The target is the tRNA threonylcarbamoyladenosine biosynthesis protein TsaE from Helicobacter.

Target sequence: MDRFVLQENELNTLCELLKKTLHIGSIVLLQGDIGSGKTTLVRSFIESFGTDSIVGSPTFSLVLSYENAQYGSIYHYDMYRKNLQDMLELGLLDMLMNEGVHFVEWGEENLHQLLAQNGFSVSRIAITSNENNRIYEVSL

Starting minibinder: LTRYRIEEENYRFEGPDPDGTYRFDFTLRVRNEDTGDVVQITLREASTDIRDLVEYLQFIRRDGYPELQEVFENSPFLREFIEEIREEL

Predicted complex (target, then binder):
Amino acid sequence: MDRFVLQENELNTLCELLKKTLHIGSIVLLQGDIGSGKTTLVRSFIESFGTDSIVGSPTFSLVLSYENAQYGSIYHYDMYRKNLQDMLELGLLDMLMNEGVHFVEWGEENLHQLLAQNGFSVSRIAITSNENNRIYEVSL
Amino acid sequence: LTRYRIEEENYRFEGPDPDGTYRFDFTLRVRNEDTGDVVQITLREASTDIRDLVEYLQFIRRDGYPELQEVFENSPFLREFIEEIREEL
């Protein structure tokens, strides 16, 4: 587990690490309170490829997908206040099997266990804020 | 002045299942015409009350994606799809 203490304008360092570490099939669960920077991290990662992040958060949809030359696609999900069983019935696992890298905001331990038990490549980034910085705890 | 275009739309509406559930699956491919970048938006919802699906789609069309509001409002496909769901009532 690696720990990064970064200001928002320093996210390129973390994005470059993710580019070196993530592969097609990787699923990254993002944990942290409202306003901790989960969405900002995903948008920064997408934009680090020169791609306009057209939409902010997928909160009202199942998934946002962005075409990407390195991974085929980057997928962005938000589980905020959503029941895991309901999302599975809506096809969450089928989406997570698609080619690309997957970022899941509010990915809780029950999802982590399910994915790990079913052979998915699943990692975590926990984000906490302090007064001037954000702390990223990365378990890839 | 960024312009967005719906480039592709796909949908499936099914129901009611034996338990009374209606389901829809709707995918839009949206292109930023200035950069060529694409986002795909996937909407999936299910309910035993078809009116819930209509309300959800109306919310998405009007308020759900402020960055894409003009695109959604000008899409005859979303309007026609919502009307098809209403006819199932």
């Amino acid at each position: 587990m690696d720990r990064f203490v970064l200001q928002e304008n320093e996210l390129n360092t973390l994005c470059e690490l993710l580019k070196k570490t993530l592969h097609i099939g990787s699923i990254v669960l993002l944990q942290g309170d409202i306003g901790s920077g989960k969405t900002t991290l995903v948008r920064s990662f997408i934009e680090s490829f020169g791609t306009d992040s057209i939409v902010g958060s997928p909160t009202f949809s199942l998934v946002l997908s962005y075409e990407n030359a390195q991974y085929g696609s980057i997928y962005h999900y938000d589980m905020y206040r959503k029941n895991l069983q309901d999302m599975l019935e809506l096809g969450l696992l089928d989406m997570l099997m698609n080619e690309g890298v997957h970022f899941v905001e509010w990915g809780e331990e029950n999802l982590h266990q399910l994915l790990a038990q079913n052979g998915f490549s699943v990692s975590r980034i926990a984000i906490t804020s302090n007064e001037n910085n954000r702390i990223y705890e990365v378990s890839l | 002045l960024t312009r967005y275009r719906i480039e592709e739309e796909n949908y499936r509406f099914e129901g009611p299942d034996p338990d009374g559930t209606y389901r829809f699956d709707f995918t839009l491919r949206v292109r930023n015409e200035d950069t060529g970048d694409v986002v795909q938006i996937t909407l999936r919802e299910a309910s035993t009350d078809i009116r819930d699906l209509v309300e959800y789609l109306q919310f998405i069309r009007r308020d759900g994606y402020p960055e894409l509001q003009e695109v959604f409002e000008n899409s005859p496909f979303l309007r026609e799809f919502i009307e098809e769901i209403r006819e199932e009532l």

All structures and effects on binding described here are computed, and none has been tested by experiment.

## Mutant 1: V39I + T42I

For V39I + T42I, predicted affinity stays level with that of the starting design, which remains the current lead. In binder strand 3, I39 loses contact with target L64. I42 keeps its backbone hydrogen bond to target V63 but trades L62 for M95, so gains and losses may cancel.

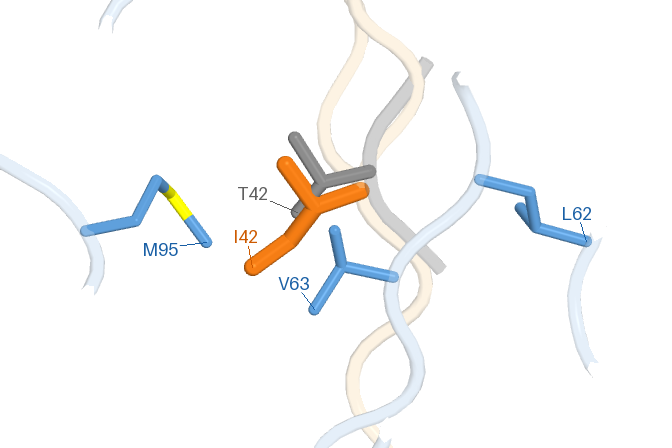
T42I with target L62, V63 and M95, showing the old side chain in gray, the new in orange and target residues in blue. Throughout, dashed lines are the polar contacts of just the one model drawn; the discussion ignores those that don't recur across predictions.

## Mutant 2: R29K + L43M

The R29K + L43M mutant is predicted to bind neither better nor worse than the current lead and is not kept. In strand 2, lysine loses the salt bridge to target E67, while M43 rests against target S61 as leucine does. The salt bridge may therefore contribute little.

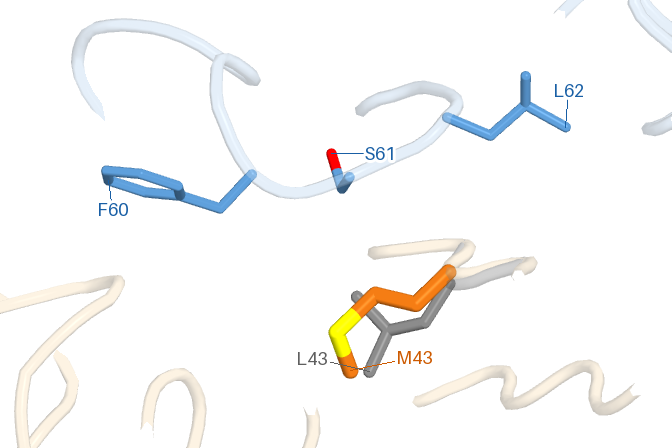
L43M with target F60, S61 and L62.

## Mutant 3: E45N + F59I

For E45N + F59I, the computed strength of binding shrinks. Either residue at binder position 45 only grazes target L90, and I59 in helix 1 still meets target F60. Losing an aromatic partner for that ring could matter, but the contacts give no clear explanation.

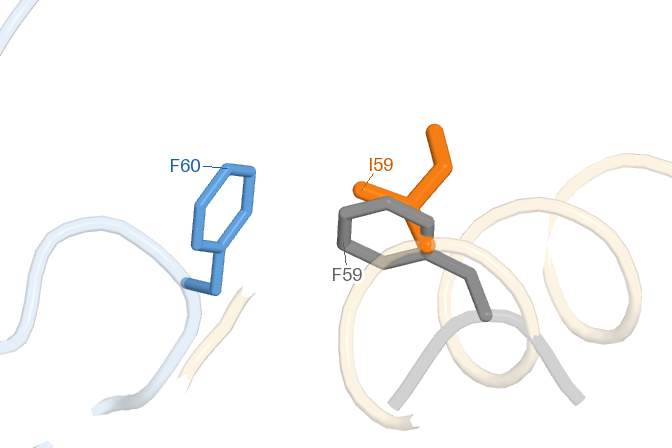
F59I with target F60.

## Mutant 4: Q40N + T42I

Carrying Q40N + T42I, the binder improves in predicted binding and becomes the current lead. Both positions keep their backbone hydrogen bonds to the target strand, N40 with S65 and I42 with L62 and V63. Isoleucine packs against target V63 but, unlike threonine, not L62. Its branched, nonpolar side chain suits a strand, yet the contacts do not explain the gain, and T42I brings none alongside V39I.

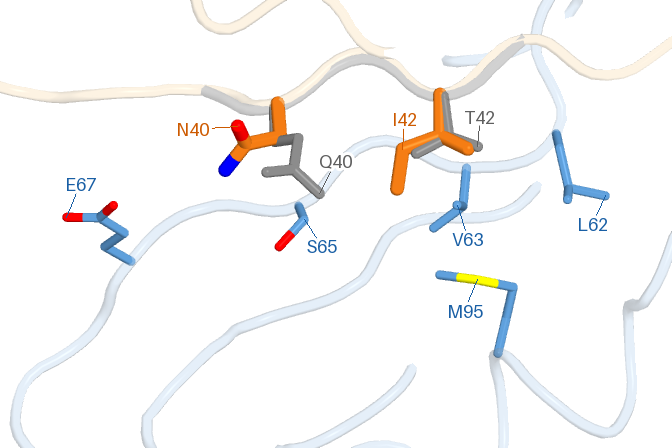
Q40N + T42I with target L62, V63, S65, E67 and M95.

## Mutant 5: N40Q + Y65I

When N40Q + Y65I is modeled, the complex is destabilized. Q40 retains the backbone bond to target S65. In a binder loop, Y65 touches target V55 and hydrogen-bonds to S61, whereas isoleucine, lacking both ring and hydroxyl, meets only L62. Either replacement could be responsible.

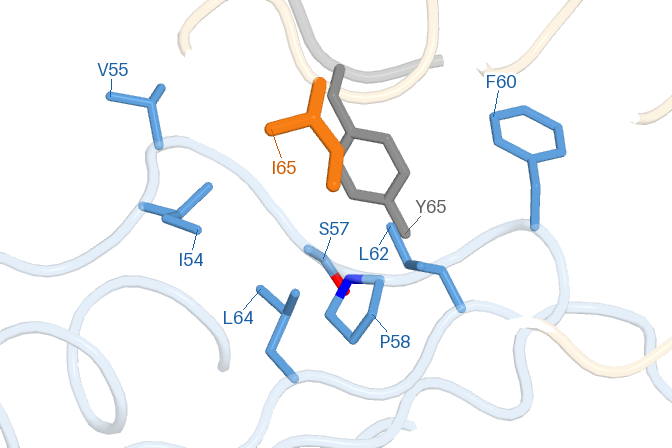
Y65I with target V55, P58, F60 and L62.

## Mutant 6: L43F + R44N

For L43F + R44N, predicted affinity falls relative to the current lead. F43 adds contact with target L62. N44 makes a backbone bond to target S61 but gives up arginine's packing against L62 and L90 and its bond to the L90 backbone. Asparagine is probably too short to reach that target helix.

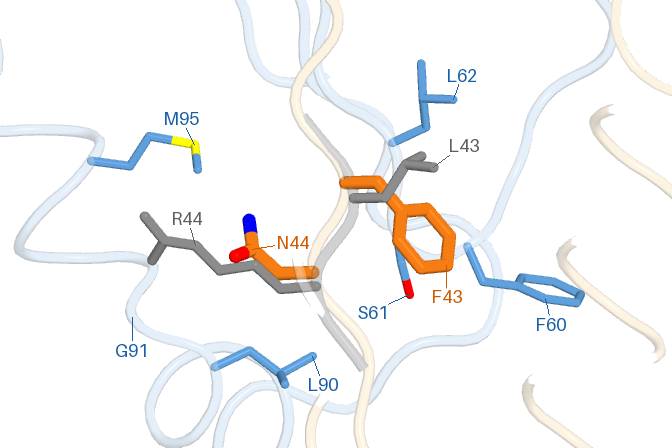
L43F + R44N with target S61, L62 and L90.

## Mutant 7: A46K + G64A

In the model, A46K + G64A looks like a better binder than the current lead and takes its place. Where A46 in strand 3 only brushes target L90, lysine lies against D86, E89 and L90 and forms salt bridges with both acids. In helix 1, the new methyl group of A64 meets target F60. Both charge pairing and added packing plausibly help, although their shares cannot be separated.

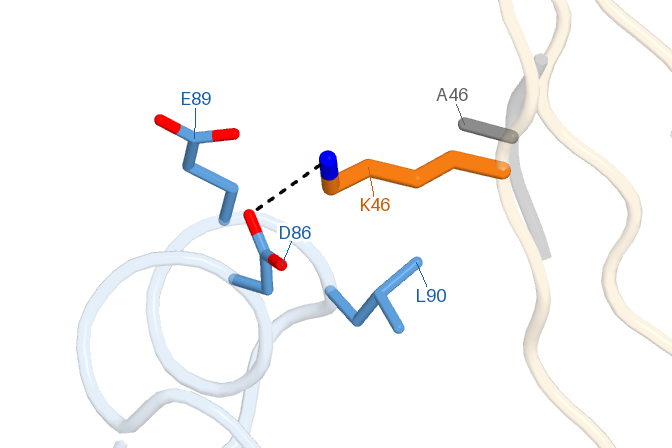
A46K with target D86, E89 and L90.

## Mutant 8: L1K + I41L

For L1K + I41L, the expected strength of binding declines. Neither residue at binder position 1 makes lasting contact with the target. I41 spans target L62 and L64, but leucine retains only L64, suggesting that side-chain shape matters here as well as hydrophobicity.

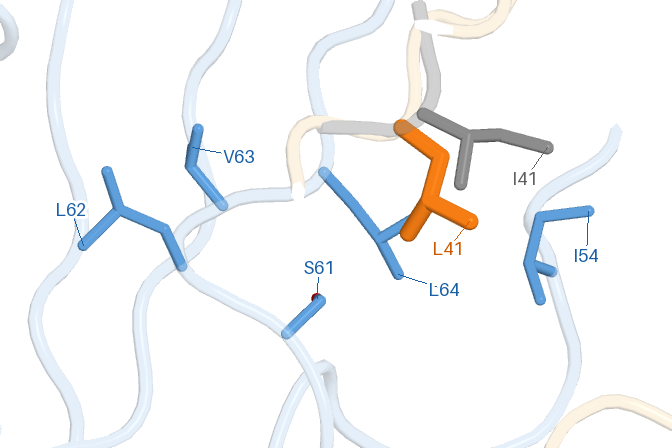
I41L with target L62 and L64.

## Mutant 9: Y65I + V71A

Carrying Y65I + V71A, the binder is impaired in predicted binding. In the current lead, Y65 lies against target P58, F60 and L62 and hydrogen-bonds to the T59 backbone; isoleucine keeps only L62. This loss is the likelier cause, although position 71, which has no stable target contact, might affect binder helix 2.

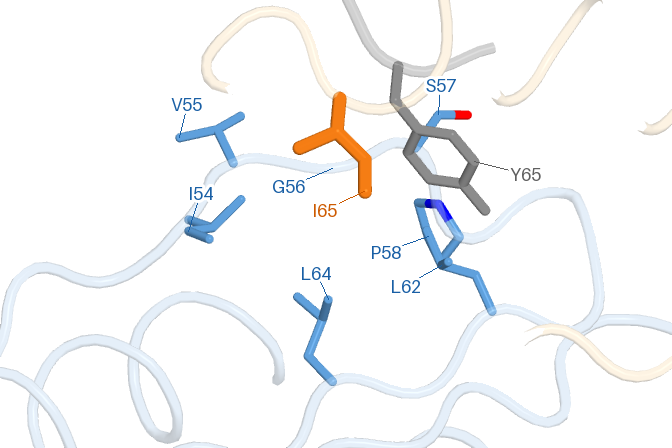
Y65I with target V55, P58 and L62.

## Mutant 10: N40Q + Y56I

When N40Q + Y56I is modeled, the complex is greatly destabilized. Q40 keeps the backbone bond to target S65. In helix 1, Y56 touches and hydrogen-bonds to target S61, whereas the nonpolar isoleucine meets F60 instead. Loss of this polar anchor may contribute, but its effect is not isolated.

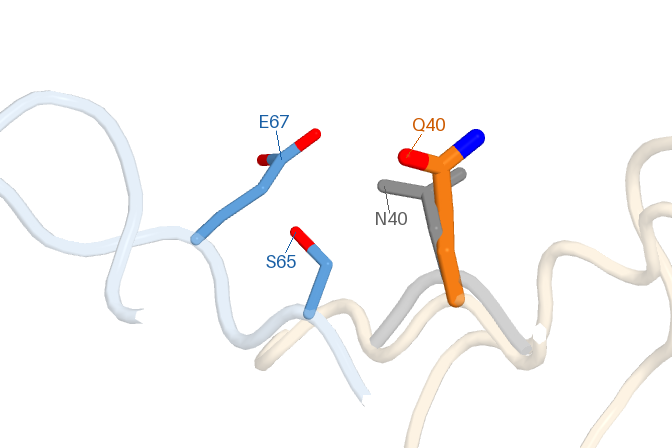
N40Q with target S65 and E67.

## Mutant 11: N40Q + I60L

For N40Q + I60L, predicted affinity falls sharply. Q40 again pairs with target S65, while L60 in helix 1 scarcely reaches target F60, against which isoleucine packs. Every mutant restoring Q40 has fared worse, which hints at a preference for asparagine, but each also alters another interface residue.

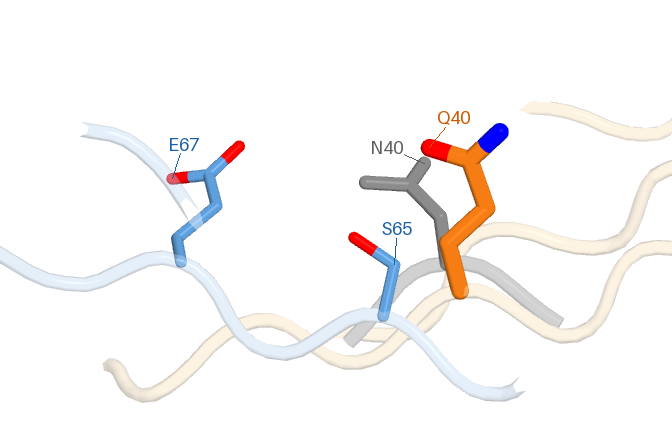
N40Q beside target S65 and E67.

## Mutant 12: N32R + I60L

The modeled N32R + I60L mutant looks like a worse binder than the current lead. In strand 2, R32 turns a hydrogen bond with target D52 into a salt bridge, while L60 loses hold of target F60. The two mutants containing I60L together suggest that isoleucine fits this ring better.

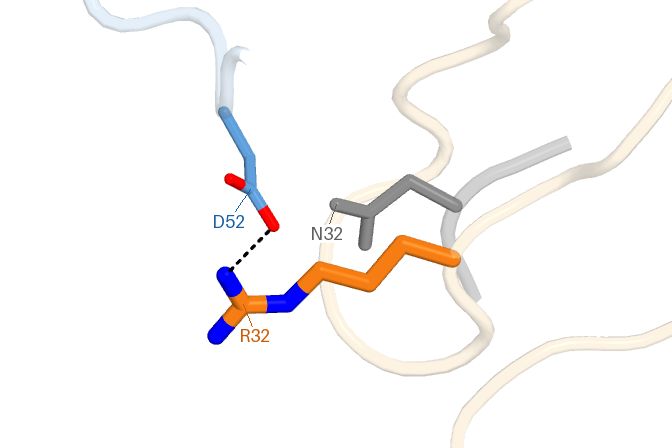
N32R with target D52.

## Mutant 13: E45M + A64N

For E45M + A64N, the computed strength of binding shrinks greatly. Methionine gives up the hydrogen bond from E45 to target S61, and binder Y56 loses its bond to the same serine. The larger, polar N64 leaves target F60 and only skims the adjoining loop. Disturbing these neighboring anchors together may explain the large drop.

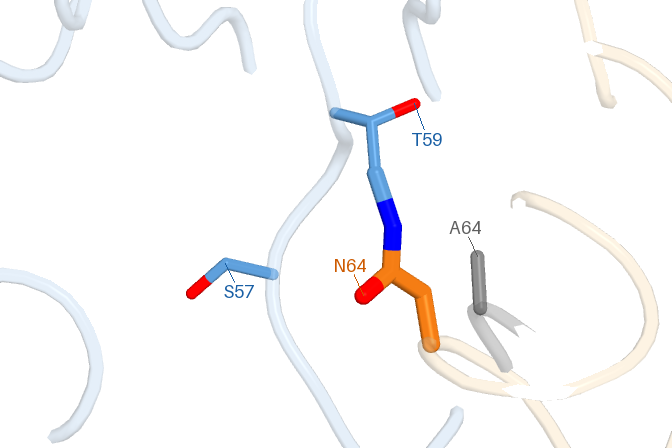
A64N with target S57 and T59, the old binder superimposed on the new pose.

## Mutant 14: V38F + R44M

Carrying V38F + R44M, the binder is predicted to bind less well than the current lead. F38 preserves valine's contacts with target E67. M44 still touches target M95 and gains backbone bonding to S61, but cannot donate arginine's hydrogen bonds to the L90 and G91 backbone. As with R44N, a weaker hold on this region is a plausible cause.

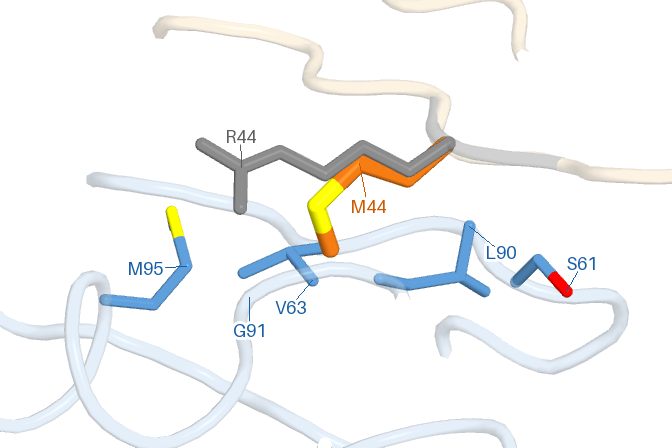
R44M with target S61, L90, G91 and M95.

## Mutant 15: N32D + D37L

When N32D + D37L is modeled, the complex loses stability. Binder position 32 shifts its hydrogen bond from target D52 to S53, perhaps because the two aspartates repel. In strand 3, L37 gains packing against target Y66 but loses the hydrogen bond to T51.

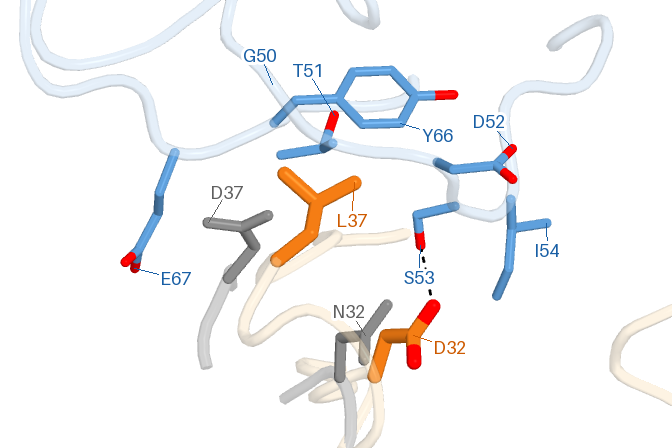
N32D + D37L with target T51, D52, S53 and Y66.

## Mutant 16: D37N + I41V

For D37N + I41V, predicted affinity drops below that of the current lead. N37 hydrogen-bonds to the backbone of target G50 in place of T51. The smaller V41 keeps target L64 but loses L62, as leucine does, which supports a preference for isoleucine without proving it.

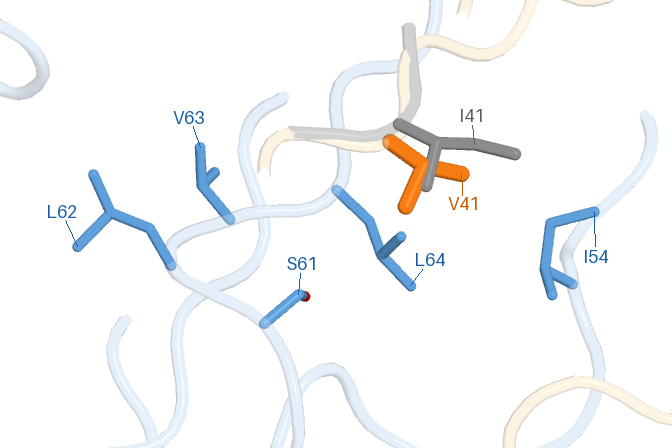
I41V with target L62 and L64.

## Mutant 17: R23N + D37P

The R23N + D37P mutant is expected to be a worse binder than the current lead. In strand 2, the shorter N23 loses the bond to the backbone of target E89. P37 abandons target T51, and neighboring binder V38 loses its backbone bond to target E67, as might happen if proline distorts the strand.

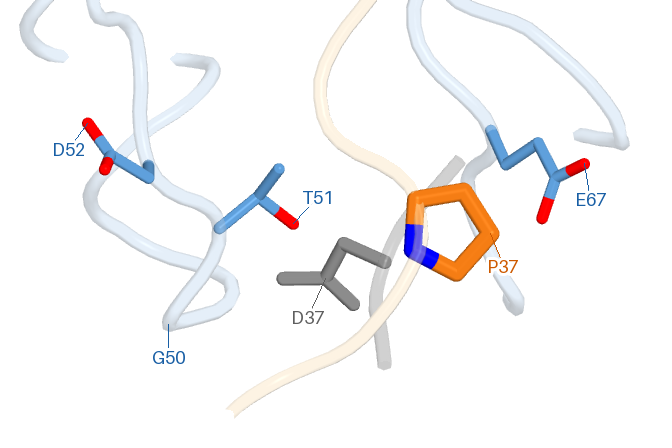
D37P with target G50, T51, D52 and E67.

## Mutant 18: Y4F + V38A

For Y4F + V38A, the predicted strength of binding persists, and the current lead stands. F4 in strand 1 still rests against target I54, so the hydroxyl appears dispensable. A38 loses its packing and backbone bond with target E67, a cost perhaps offset by new contacts from binder N32 and D37 to target I54 and D52, respectively.

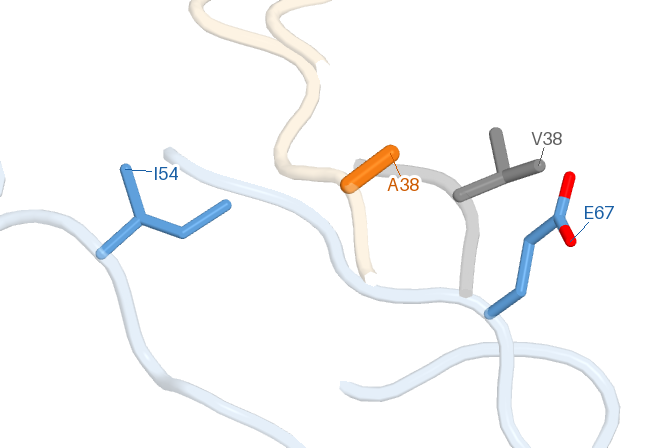
V38A with target I54 and E67.

## The final design and its interface

The best design is mutant 7, which carries Q40N + T42I + A46K + G64A. It is predicted to bind far better than the starting design, and its interface is modeled with confidence.

Final sequence: LTRYRIEEENYRFEGPDPDGTYRFDFTLRVRNEDTGDVVNIILREKSTDIRDLVEYLQFIRRDAYPELQEVFENSPFLREFIEEIREEL

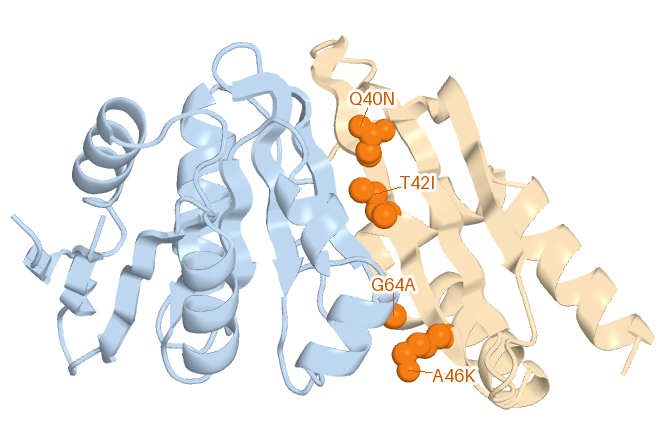
The final complex, with the target pale blue, the binder pale orange and side chains that differ from the start as orange spheres.

The predictions favor a binder whose strand 3 pairs with the target strand, using the backbone at positions 38, 40 and 42 to meet target E67, S65 and V63. Asparagine at 40 with isoleucine at 42 is the preferred combination, and isoleucine at 41 spans target L62 and L64. Farther along, long basic side chains suit the target helix: R44 bonds to the backbone of target L90 and G91, and K46 pairs with target D86 and E89.

Around target F60, the models favor nonpolar packing from binder F59, I60, a small A64 and the ring of Y65. Polar partners complete the interface, with binder E45 and Y56 bonding to target S61, and binder D37 and N32 to target T51 and D52.

Because replacements come in pairs, preferences at single positions remain inferences. With that caution, the predictions argue against removing R44 or the aromatic rings at 56, 59 and 65, reshaping the isoleucines at 41 and 60, placing a larger polar residue at 64, or introducing proline at 37.